# Reviewing a nanobody against a YukD-family protein

An arginine near the N terminus stands out at this site, offering a positive charge beside an exposed strand and a largely hydrophobic helix face. The target is a YukD-family type VII secretion protein from Bacillota, possibly a single domain of it, and the binder is a nanobody. All structures and outcomes here were computed, with the predicted interface as the basis for judgment, and none was measured.

Target sequence: MDERVLVEVYVPAAGKYLEILLPVQAQLRSLHIYVAQLLEQTWGLKENSLADCCWYLEQQDILPNFQLTVQEAGIRNGERIVLL

Starting nanobody: QVQLVESGGGLVQPGGSLRLSCAASGFTISDASMGWYRQAPGKQRELVARFDYDGGIYYADSVKGRFTISGDNAKNTVYLQMNSLKPEDTAVYYCNAERRINPNVPVAVSYWGQGTQVTVSS

In silico complex, binder last:
Amino acid sequence: MDERVLVEVYVPAAGKYLEILLPVQAQLRSLHIYVAQLLEQTWGLKENSLADCCWYLEQQDILPNFQLTVQEAGIRNGERIVLL
Amino acid sequence: QVQLVESGGGLVQPGGSLRLSCAASGFTISDASMGWYRQAPGKQRELVARFDYDGGIYYADSVKGRFTISGDNAKNTVYLQMNSLKPEDTAVYYCNAERRINPNVPVAVSYWGQGTQVTVSS
């Protein structure tokens, strides 16, 4: 089984968050597509409304390079990710 | 709105039995991977038992043969039957659901209940 991390993904525009499991070897660019779709479907948001958001790693106070993997970006269990 | 509500915890003597229930709302349990975790004071949360939605079942070695996970789709509820309880089983027990957008995508939302206390003590 691929190693995964449990993160909080918060969307200020929706005022909501979900806890999401991310595989550590996947690139943030690829994961964003799925994370956005998951949030849109779960909350009944307009399709692609989150497609252009970036990730803010609140605890690290950075906007990571989307070419990095979860592991390379230093995202660990308990990371809070804000979609801006 | 997704909710998971655990019940059935309590105080029991060693060798006793309890059945925990996890009532789910906001989704259908057959569409998710349902599981039970536990956390004793000062310890990390650990997986106890889990359904995969493909029908696989996992048990932690420490509970194998004593605990049984089951589900009732009509009631949208998952159970943990705990037999031959030991003081080491004392913990808060949490229900967990993982939901994927499709089976081929390794991203899932994770939902947790608030937990139910199980205490095994003389």

Numbering is sequential along each chain and follows no antibody scheme. The nanobody initially bound through CDR3, where all mutations lay unless noted. Its residues 108 and 110 paired backbone to backbone with the target strand at Leu21 and Glu19, while neighboring side chains met the target helix around Tyr34 and Leu38. Each candidate was built from and compared with the parent, the best design up to that point.

## 1. Ile101→Val and Val109→Trp

Binder Ile101 rested against target Tyr34 and Leu38, and Val109 against Leu18 and Leu38. Together, the mutations weakened predicted binding. Both replacements kept those partners, and Val101 added target Gln37, so the contacts did not explain the decline.

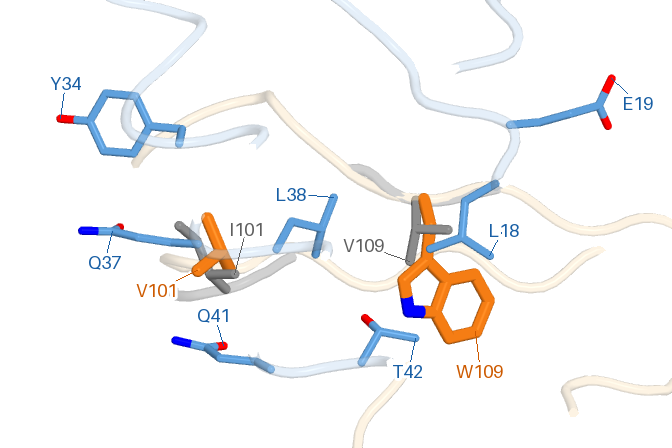
Ile101→Val and Val109→Trp near target Leu18, Tyr34 and Leu38, with old side chains in gray, new ones in orange and target residues in blue. Here and below, any dashes link polar atoms that lie close in one sampled model; only those that persist from model to model count as bonds in the text.

## 2. Ile101→Leu and Val109→Phe

The same binder positions, which shared target Leu38, received different hydrophobic residues. Predicted binding after these mutations was sharply reduced, and the complex could not be modelled reliably. Both removed β-branching, so shape may have mattered as well as hydrophobicity.

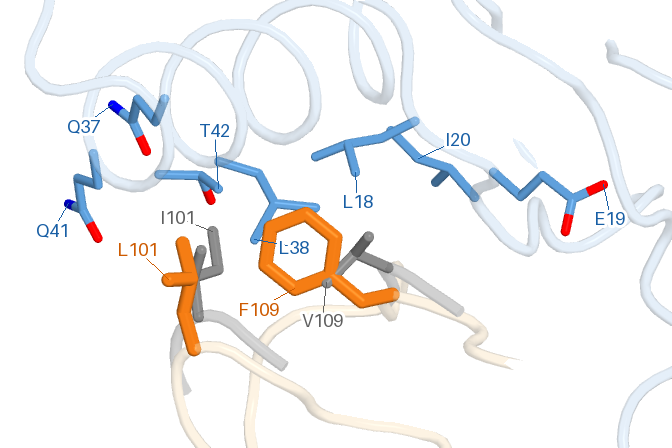
Val109→Phe and Ile101→Leu near target Leu18, Ile20 and Leu38.

## 3. Glu98→Gln, Ala108→Leu and Val109→Ala

Binder Glu98 formed a salt bridge with target Arg4 and touched Leu21. Ala108 hydrogen-bonded to the Leu21 backbone, and Val109 met Leu18 and Leu38. With these mutations, binding would probably be compromised. Leu108 gained contact with Arg4 and Ala109 kept its partners, but neutral Gln98 lost the salt bridge, a plausible cost.

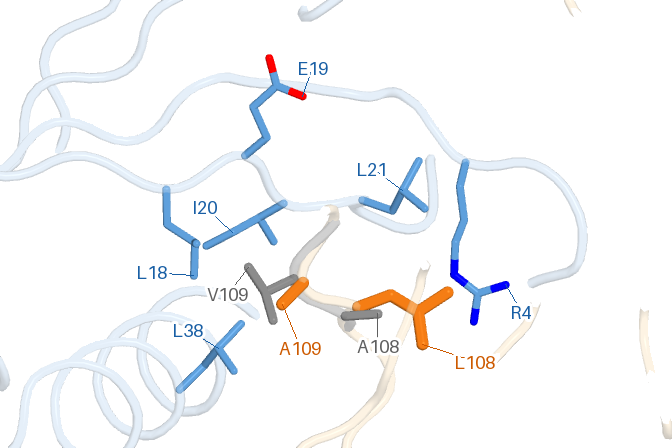
Ala108→Leu and Val109→Ala near target Arg4, Leu18, Leu21 and Leu38.

## 4. Val107→Met and Ser110→His

Binder Val107 sat among target Leu22, Tyr34 and Val35, while Ser110 paired with the Glu19 backbone and touched Leu21. The model suggested far lower affinity than before. It offered no trustworthy arrangement of the complex, leaving unclear whether either larger side chain, or both, caused the drop.

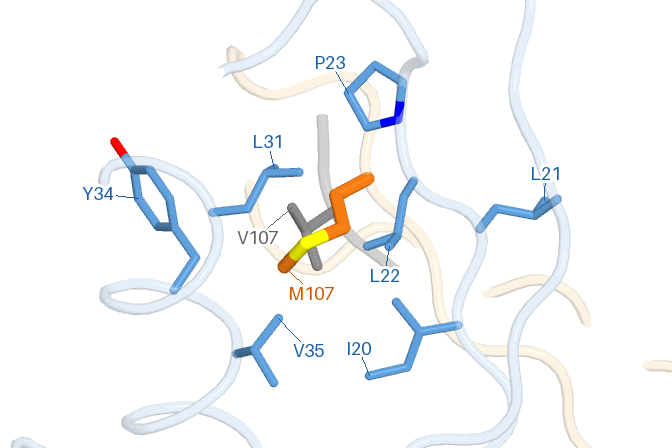
Val107→Met near target Leu22, Leu31, Tyr34 and Val35.

## 5. Ile101→Val and Ser110→Gly

These mutations trimmed binder Ile101, beside target Tyr34 and Leu38, and Ser110, beside Glu19 and Leu21. The computed consequence was much worse binding, with the nanobody's placement uncertain. Glycine's flexibility may have loosened the strand pairing, although its effect was not isolated.

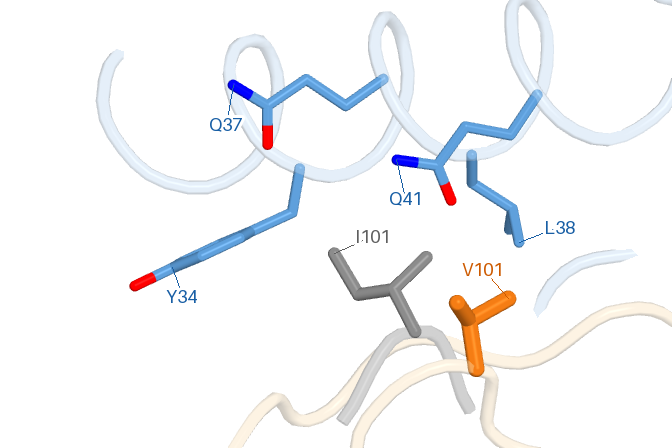
Ile101→Val near target Tyr34, Gln37 and Leu38.

## 6. Glu98→Asp and Tyr111→His

Binder Glu98 supplied the salt bridge to target Arg4, and Tyr111 leaned on Leu18. Swapped into the parent, the pair severely impaired predicted binding, and no dependable complex emerged. Aspartate keeps the charge but is a methylene shorter, which may have left Arg4 out of reach.

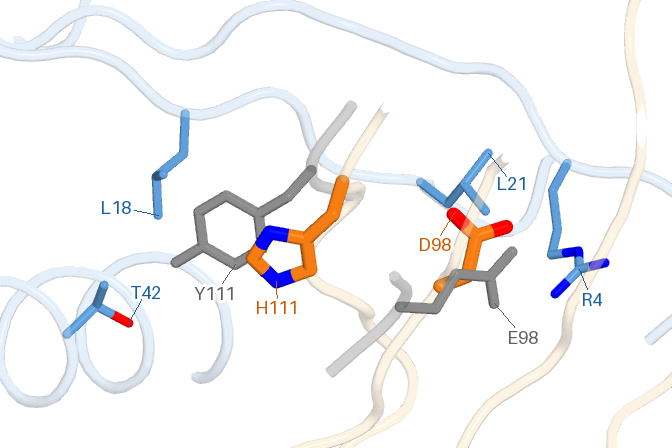
Glu98→Asp and Tyr111→His near target Arg4, Leu18 and Leu21.

## 7. Glu98→Gln, Ser110→Arg and Tyr111→Val

The original binder residues engaged the target strands: Glu98 at Arg4 and Leu21, Ser110 at Glu19 and Leu21, and Tyr111 at Leu18. The mutations weakened modelled binding. Arg110 made a salt bridge with target Glu19, and binder Val2 and Arg99 gained hydrogen bonds to target Thr42 and Gln41, respectively. These gains apparently did not offset the lost Arg4 bridge and Leu18 contact.

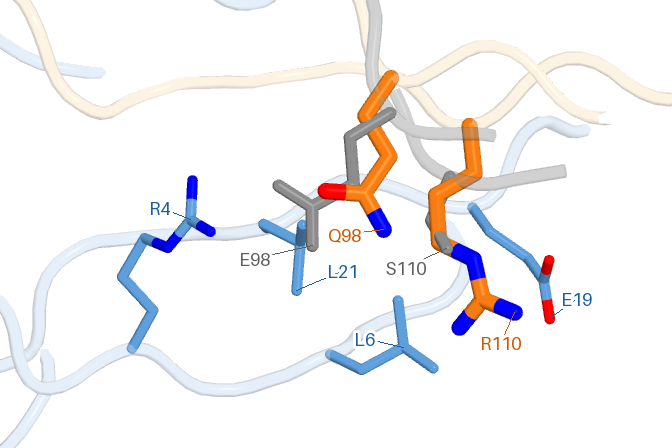
Ser110→Arg and Glu98→Gln near target Arg4, Leu6, Glu19 and Leu21.

## 8. Arg99→Tyr, Ile101→Met and Val107→Phe

Binder Arg99 only grazed target Leu38, Ile101 met Tyr34 and Leu38, and Val107 met Leu22, Tyr34 and Val35. Predicted binding after these mutations was reduced. Phe107 extended to target Ile20 and Leu38, but Tyr99 found no stable partner. Binder residues 101 and 105 lost Tyr34, and Val109 lost Leu38, suggesting that the bulkier set displaced neighboring contacts.

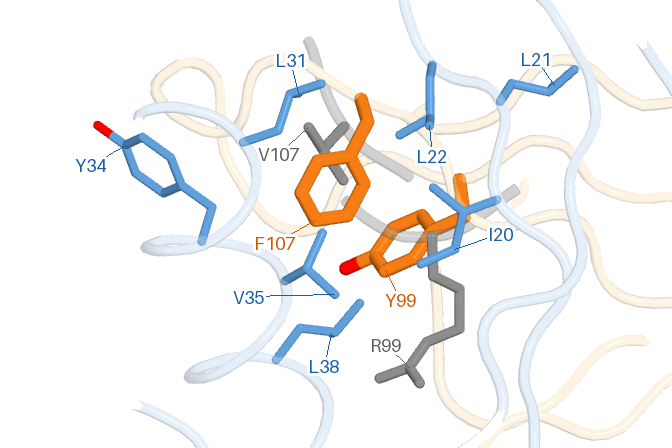
Val107→Phe and Arg99→Tyr near target Ile20, Leu22, Tyr34, Val35 and Leu38.

## 9. Glu98→Asp and Val109→Pro

Binder Glu98 paired with target Arg4, and Val109 lay against Leu18 and Leu38. With both replaced, binding would probably be badly compromised. The model could not settle on a complex. Proline may have distorted the backbone between the strand-pairing residues, compounding any cost of the shorter acid.

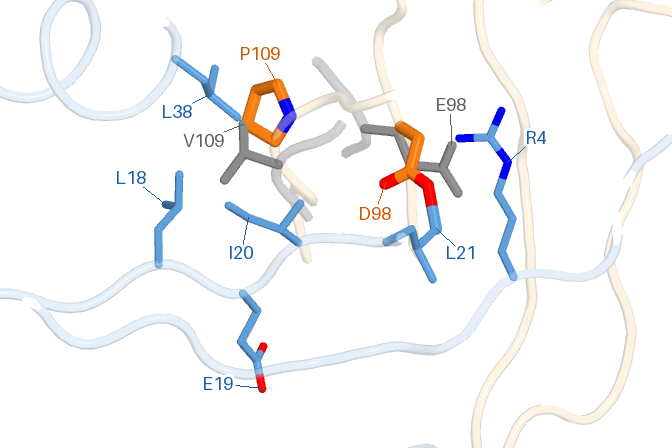
Val109→Pro and Glu98→Asp near target Arg4, Leu18, Leu21 and Leu38.

## 10. Ile101→Tyr and Ser110→Thr

Binder Ile101 touched target Tyr34 and Leu38, and Ser110 touched Glu19 and Leu21. The model left affinity about where it was, and the parent was retained. Tyr101 kept Leu38 but exchanged Tyr34 for Gln41 and Thr42, while Thr110 preserved the strand pairing and added target Leu6. Gains and losses may have balanced.

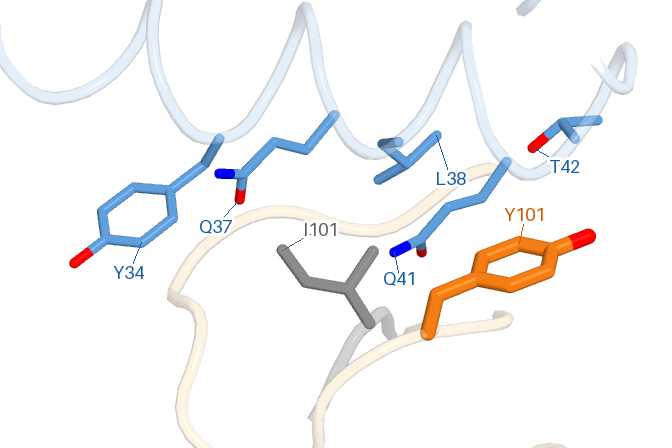
Ile101→Tyr near target Tyr34, Leu38, Gln41 and Thr42.

## 11. Val105→Leu and Ala108→Asn

Binder Val105 rested on target Tyr34, and Ala108 bonded to the Leu21 backbone. Computed binding worsened greatly, with no credible binding geometry. Asparagine favors strand conformations only weakly and might have disturbed the pairing, but the leucine could also have contributed.

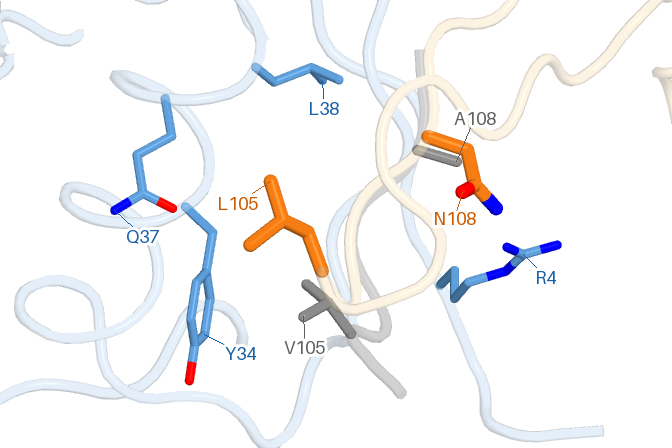
Ala108→Asn and Val105→Leu near target Arg4, Tyr34 and Leu38.

## 12. Ile101→Phe and Asn102→Phe

Binder Ile101 met target Tyr34 and Leu38, whereas Asn102 had no lasting target contact. Swapped into the parent, the phenylalanines boosted predicted binding, and this candidate became the new parent. Phe101 lay against target Leu38 and Gln41, and Phe102 against Tyr34 and Gln37. The rings probably covered the helix face more fully, even though binder Val107 lost its hold on Tyr34.

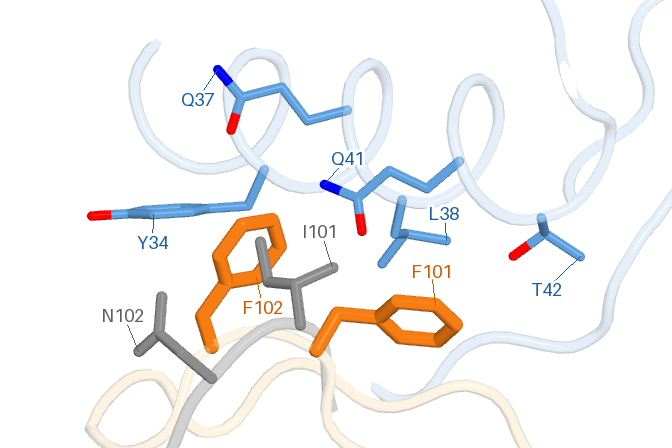
Ile101→Phe and Asn102→Phe near target Tyr34, Gln37, Leu38 and Gln41.

## 13. Val109→Met and Ser110→Tyr

In the new parent, binder Val109 still met target Leu18 and Leu38, and Ser110 met Glu19 and Leu21. These mutations greatly weakened predicted binding. Both replacements kept their partners, and Tyr110 added target Leu6, so the contacts gave no account of so large a fall.

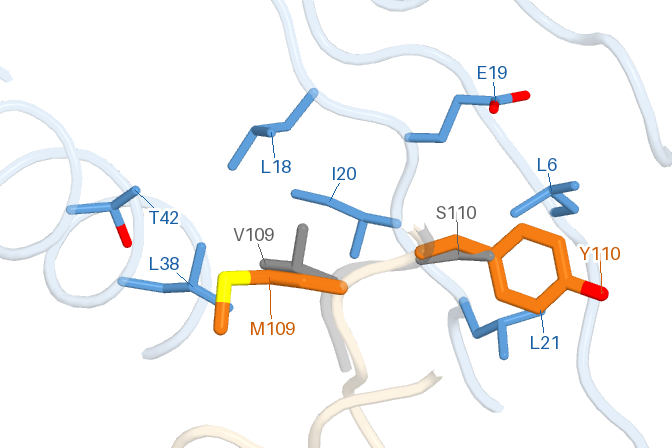
Val109→Met and Ser110→Tyr near target Leu6, Leu18, Glu19, Leu21 and Leu38.

## 14. Val105→Ile, Val107→Met and Ser110→Asn

Binder Val105 touched target Tyr34, Val107 now only brushed the hydrophobic patch between strand and helix, and Ser110 paired with Glu19. Predicted binding after these mutations improved, and all three were carried forward.

Ile105 added target Pro23, and Met107 settled against Ile20, Leu22, Tyr34, Val35 and Leu38. Asn110 kept the backbone pairing, gained a further hydrogen bond to Glu19 and touched Leu6. Methionine plausibly filled space that valine had left loose. The same mutation had fared poorly in candidate 4, so its value may have depended on its neighbors.

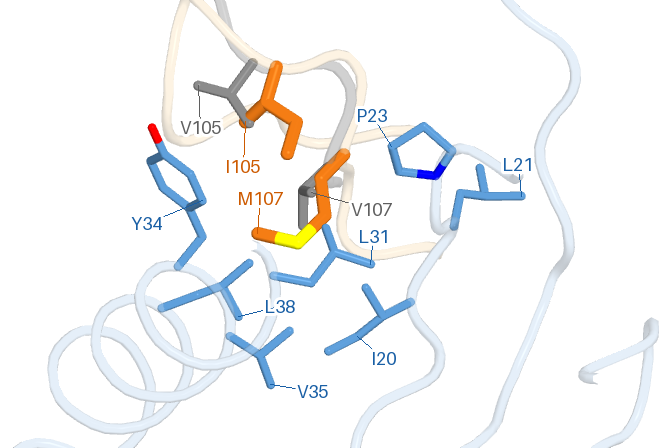
Val107→Met and Val105→Ile near target Ile20, Pro23, Tyr34, Val35 and Leu38.

## 15. Pro106→Leu and Tyr111→Arg

Binder Pro106 rested on target Pro23, and Tyr111 by now only skimmed Leu18 and Thr42. With these mutations, binding would probably be little changed, so the parent stayed. Leu106 exchanged the Pro23 contact for a backbone hydrogen bond to target Arg4, and Arg111 remained peripheral. Neither original side chain appeared essential in this setting.

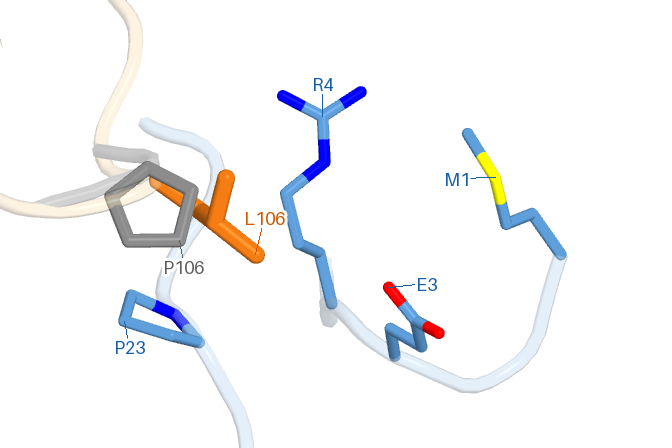
Pro106→Leu near target Glu3, Arg4 and Pro23.

## 16. Tyr53→Glu and Pro106→Arg

Binder Tyr53, in CDR2, lightly touched target Arg4, while Pro106 lay against Pro23. The model suggested higher affinity than before, and this candidate became the parent. Glu53 formed a salt bridge with Arg4. Arg106 formed one with target Asp2 and hydrogen-bonded to its backbone. These complementary charges probably outweighed the repulsion from placing Arg106 close to Arg4, though the mutations' separate contributions were unknown.

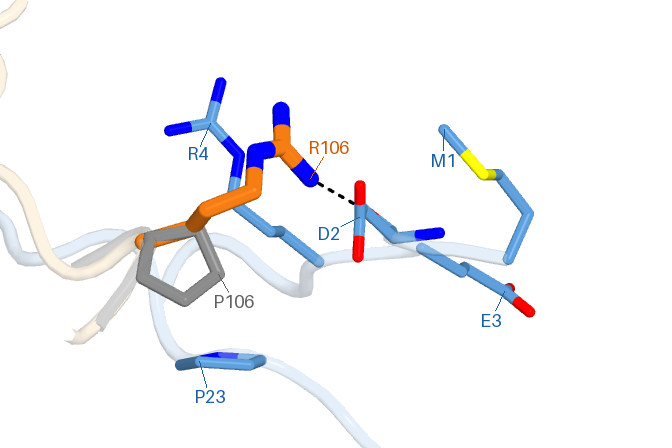
Pro106→Arg near target Asp2, Glu3, Arg4 and Pro23.

## 17. Phe101→Leu, Phe102→Tyr and Arg106→Val

Binder Phe101 met target Leu38 and Gln41, Phe102 now met Tyr34 and Leu38, and Arg106 engaged Asp2 and Arg4. Computed binding worsened. Tyr102 added a hydrogen bond to the Leu38 backbone, and Val106 touched Arg4 and Pro23, but Leu101 lost Gln41. The salt bridges from binder positions 53 and 106 both disappeared, which likely contributed to the decline.

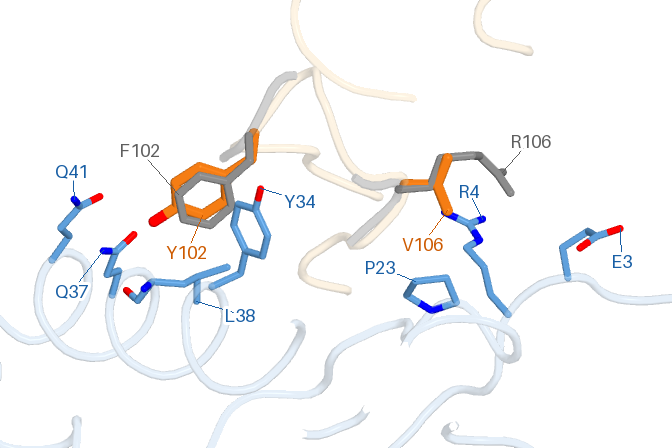
Arg106→Val and Phe102→Tyr near target Arg4, Pro23, Tyr34 and Leu38.

## 18. Glu98→Asp and Arg106→Phe

Binder Glu98 and Arg106 formed salt bridges with target Arg4 and Asp2, respectively. Swapped into the parent, these mutations impaired predicted binding. Asp98 retained only Leu21, Phe106 lay against Asp2 and Arg4 without a charge to offer, and binder Asn110 lost its extra hydrogen bond to Glu19. Proximity apparently could not substitute for charge pairing.

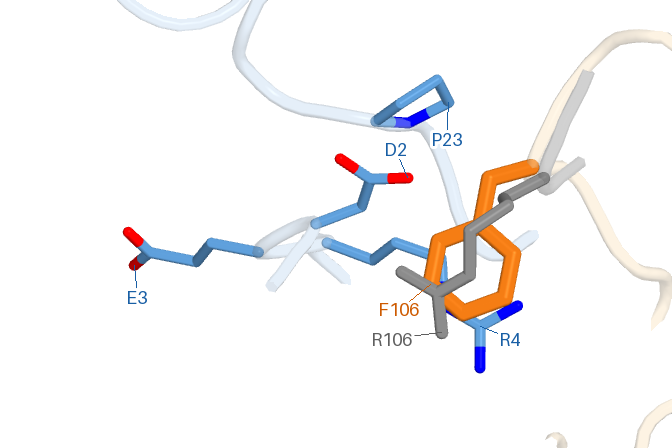
Arg106→Phe near target Asp2, Arg4 and Pro23.

## The final design and what the target favors

Candidate 16 was the best overall, carrying Tyr53→Glu, Ile101→Phe, Asn102→Phe, Val105→Ile, Pro106→Arg, Val107→Met and Ser110→Asn. Its interface was modelled with confidence, and its predicted binding was far better than that of the starting nanobody.

Final nanobody: QVQLVESGGGLVQPGGSLRLSCAASGFTISDASMGWYRQAPGKQRELVARFDEDGGIYYADSVKGRFTISGDNAKNTVYLQMNSLKPEDTAVYYCNAERRFFPNIRMAVNYWGQGTQVTVSS

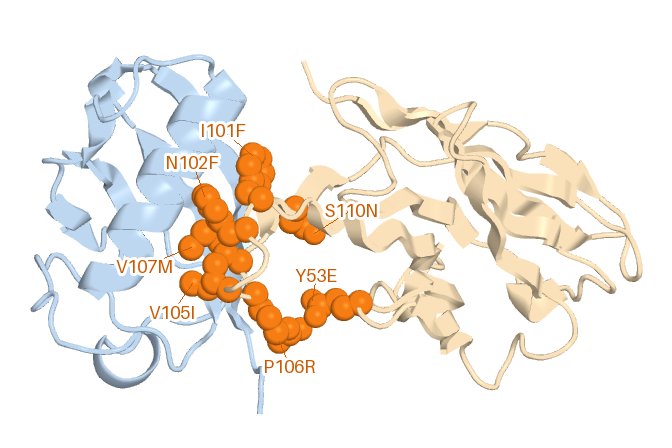
The final complex, with the target in pale blue, the binder in pale orange and side chains that differ from the start as orange spheres.

Every candidate combined mutations, so preferences at individual positions remain inferences. Near the target's N terminus, the predictions favored complementary charges with enough reach: binder Glu53 and Glu98 for Arg4, and Arg106 for Asp2. Every candidate that shortened or neutralized Glu98 fared worse.

Along the target strand, they favored preserving the backbone pairing of binder Ala108 with Leu21 and Asn110 with Glu19. Modest polar side chains suited position 110, whereas candidates with glycine, histidine, arginine or tyrosine there all declined. So did every candidate that replaced Ala108, or Val109 with its contacts to target Leu18 and Leu38.

On the target helix, they favored phenylalanines at binder positions 101 and 102 over Tyr34, Leu38 and Gln41. Alongside those rings, Ile105 suited target Pro23 and Tyr34, and flexible Met107 suited the hydrophobic patch formed by Ile20, Leu22, Leu31, Tyr34, Val35 and Leu38. The predictions argued against adding bulk or contacts at the expense of the salt bridges, the strand pairing or the fit of neighboring side chains.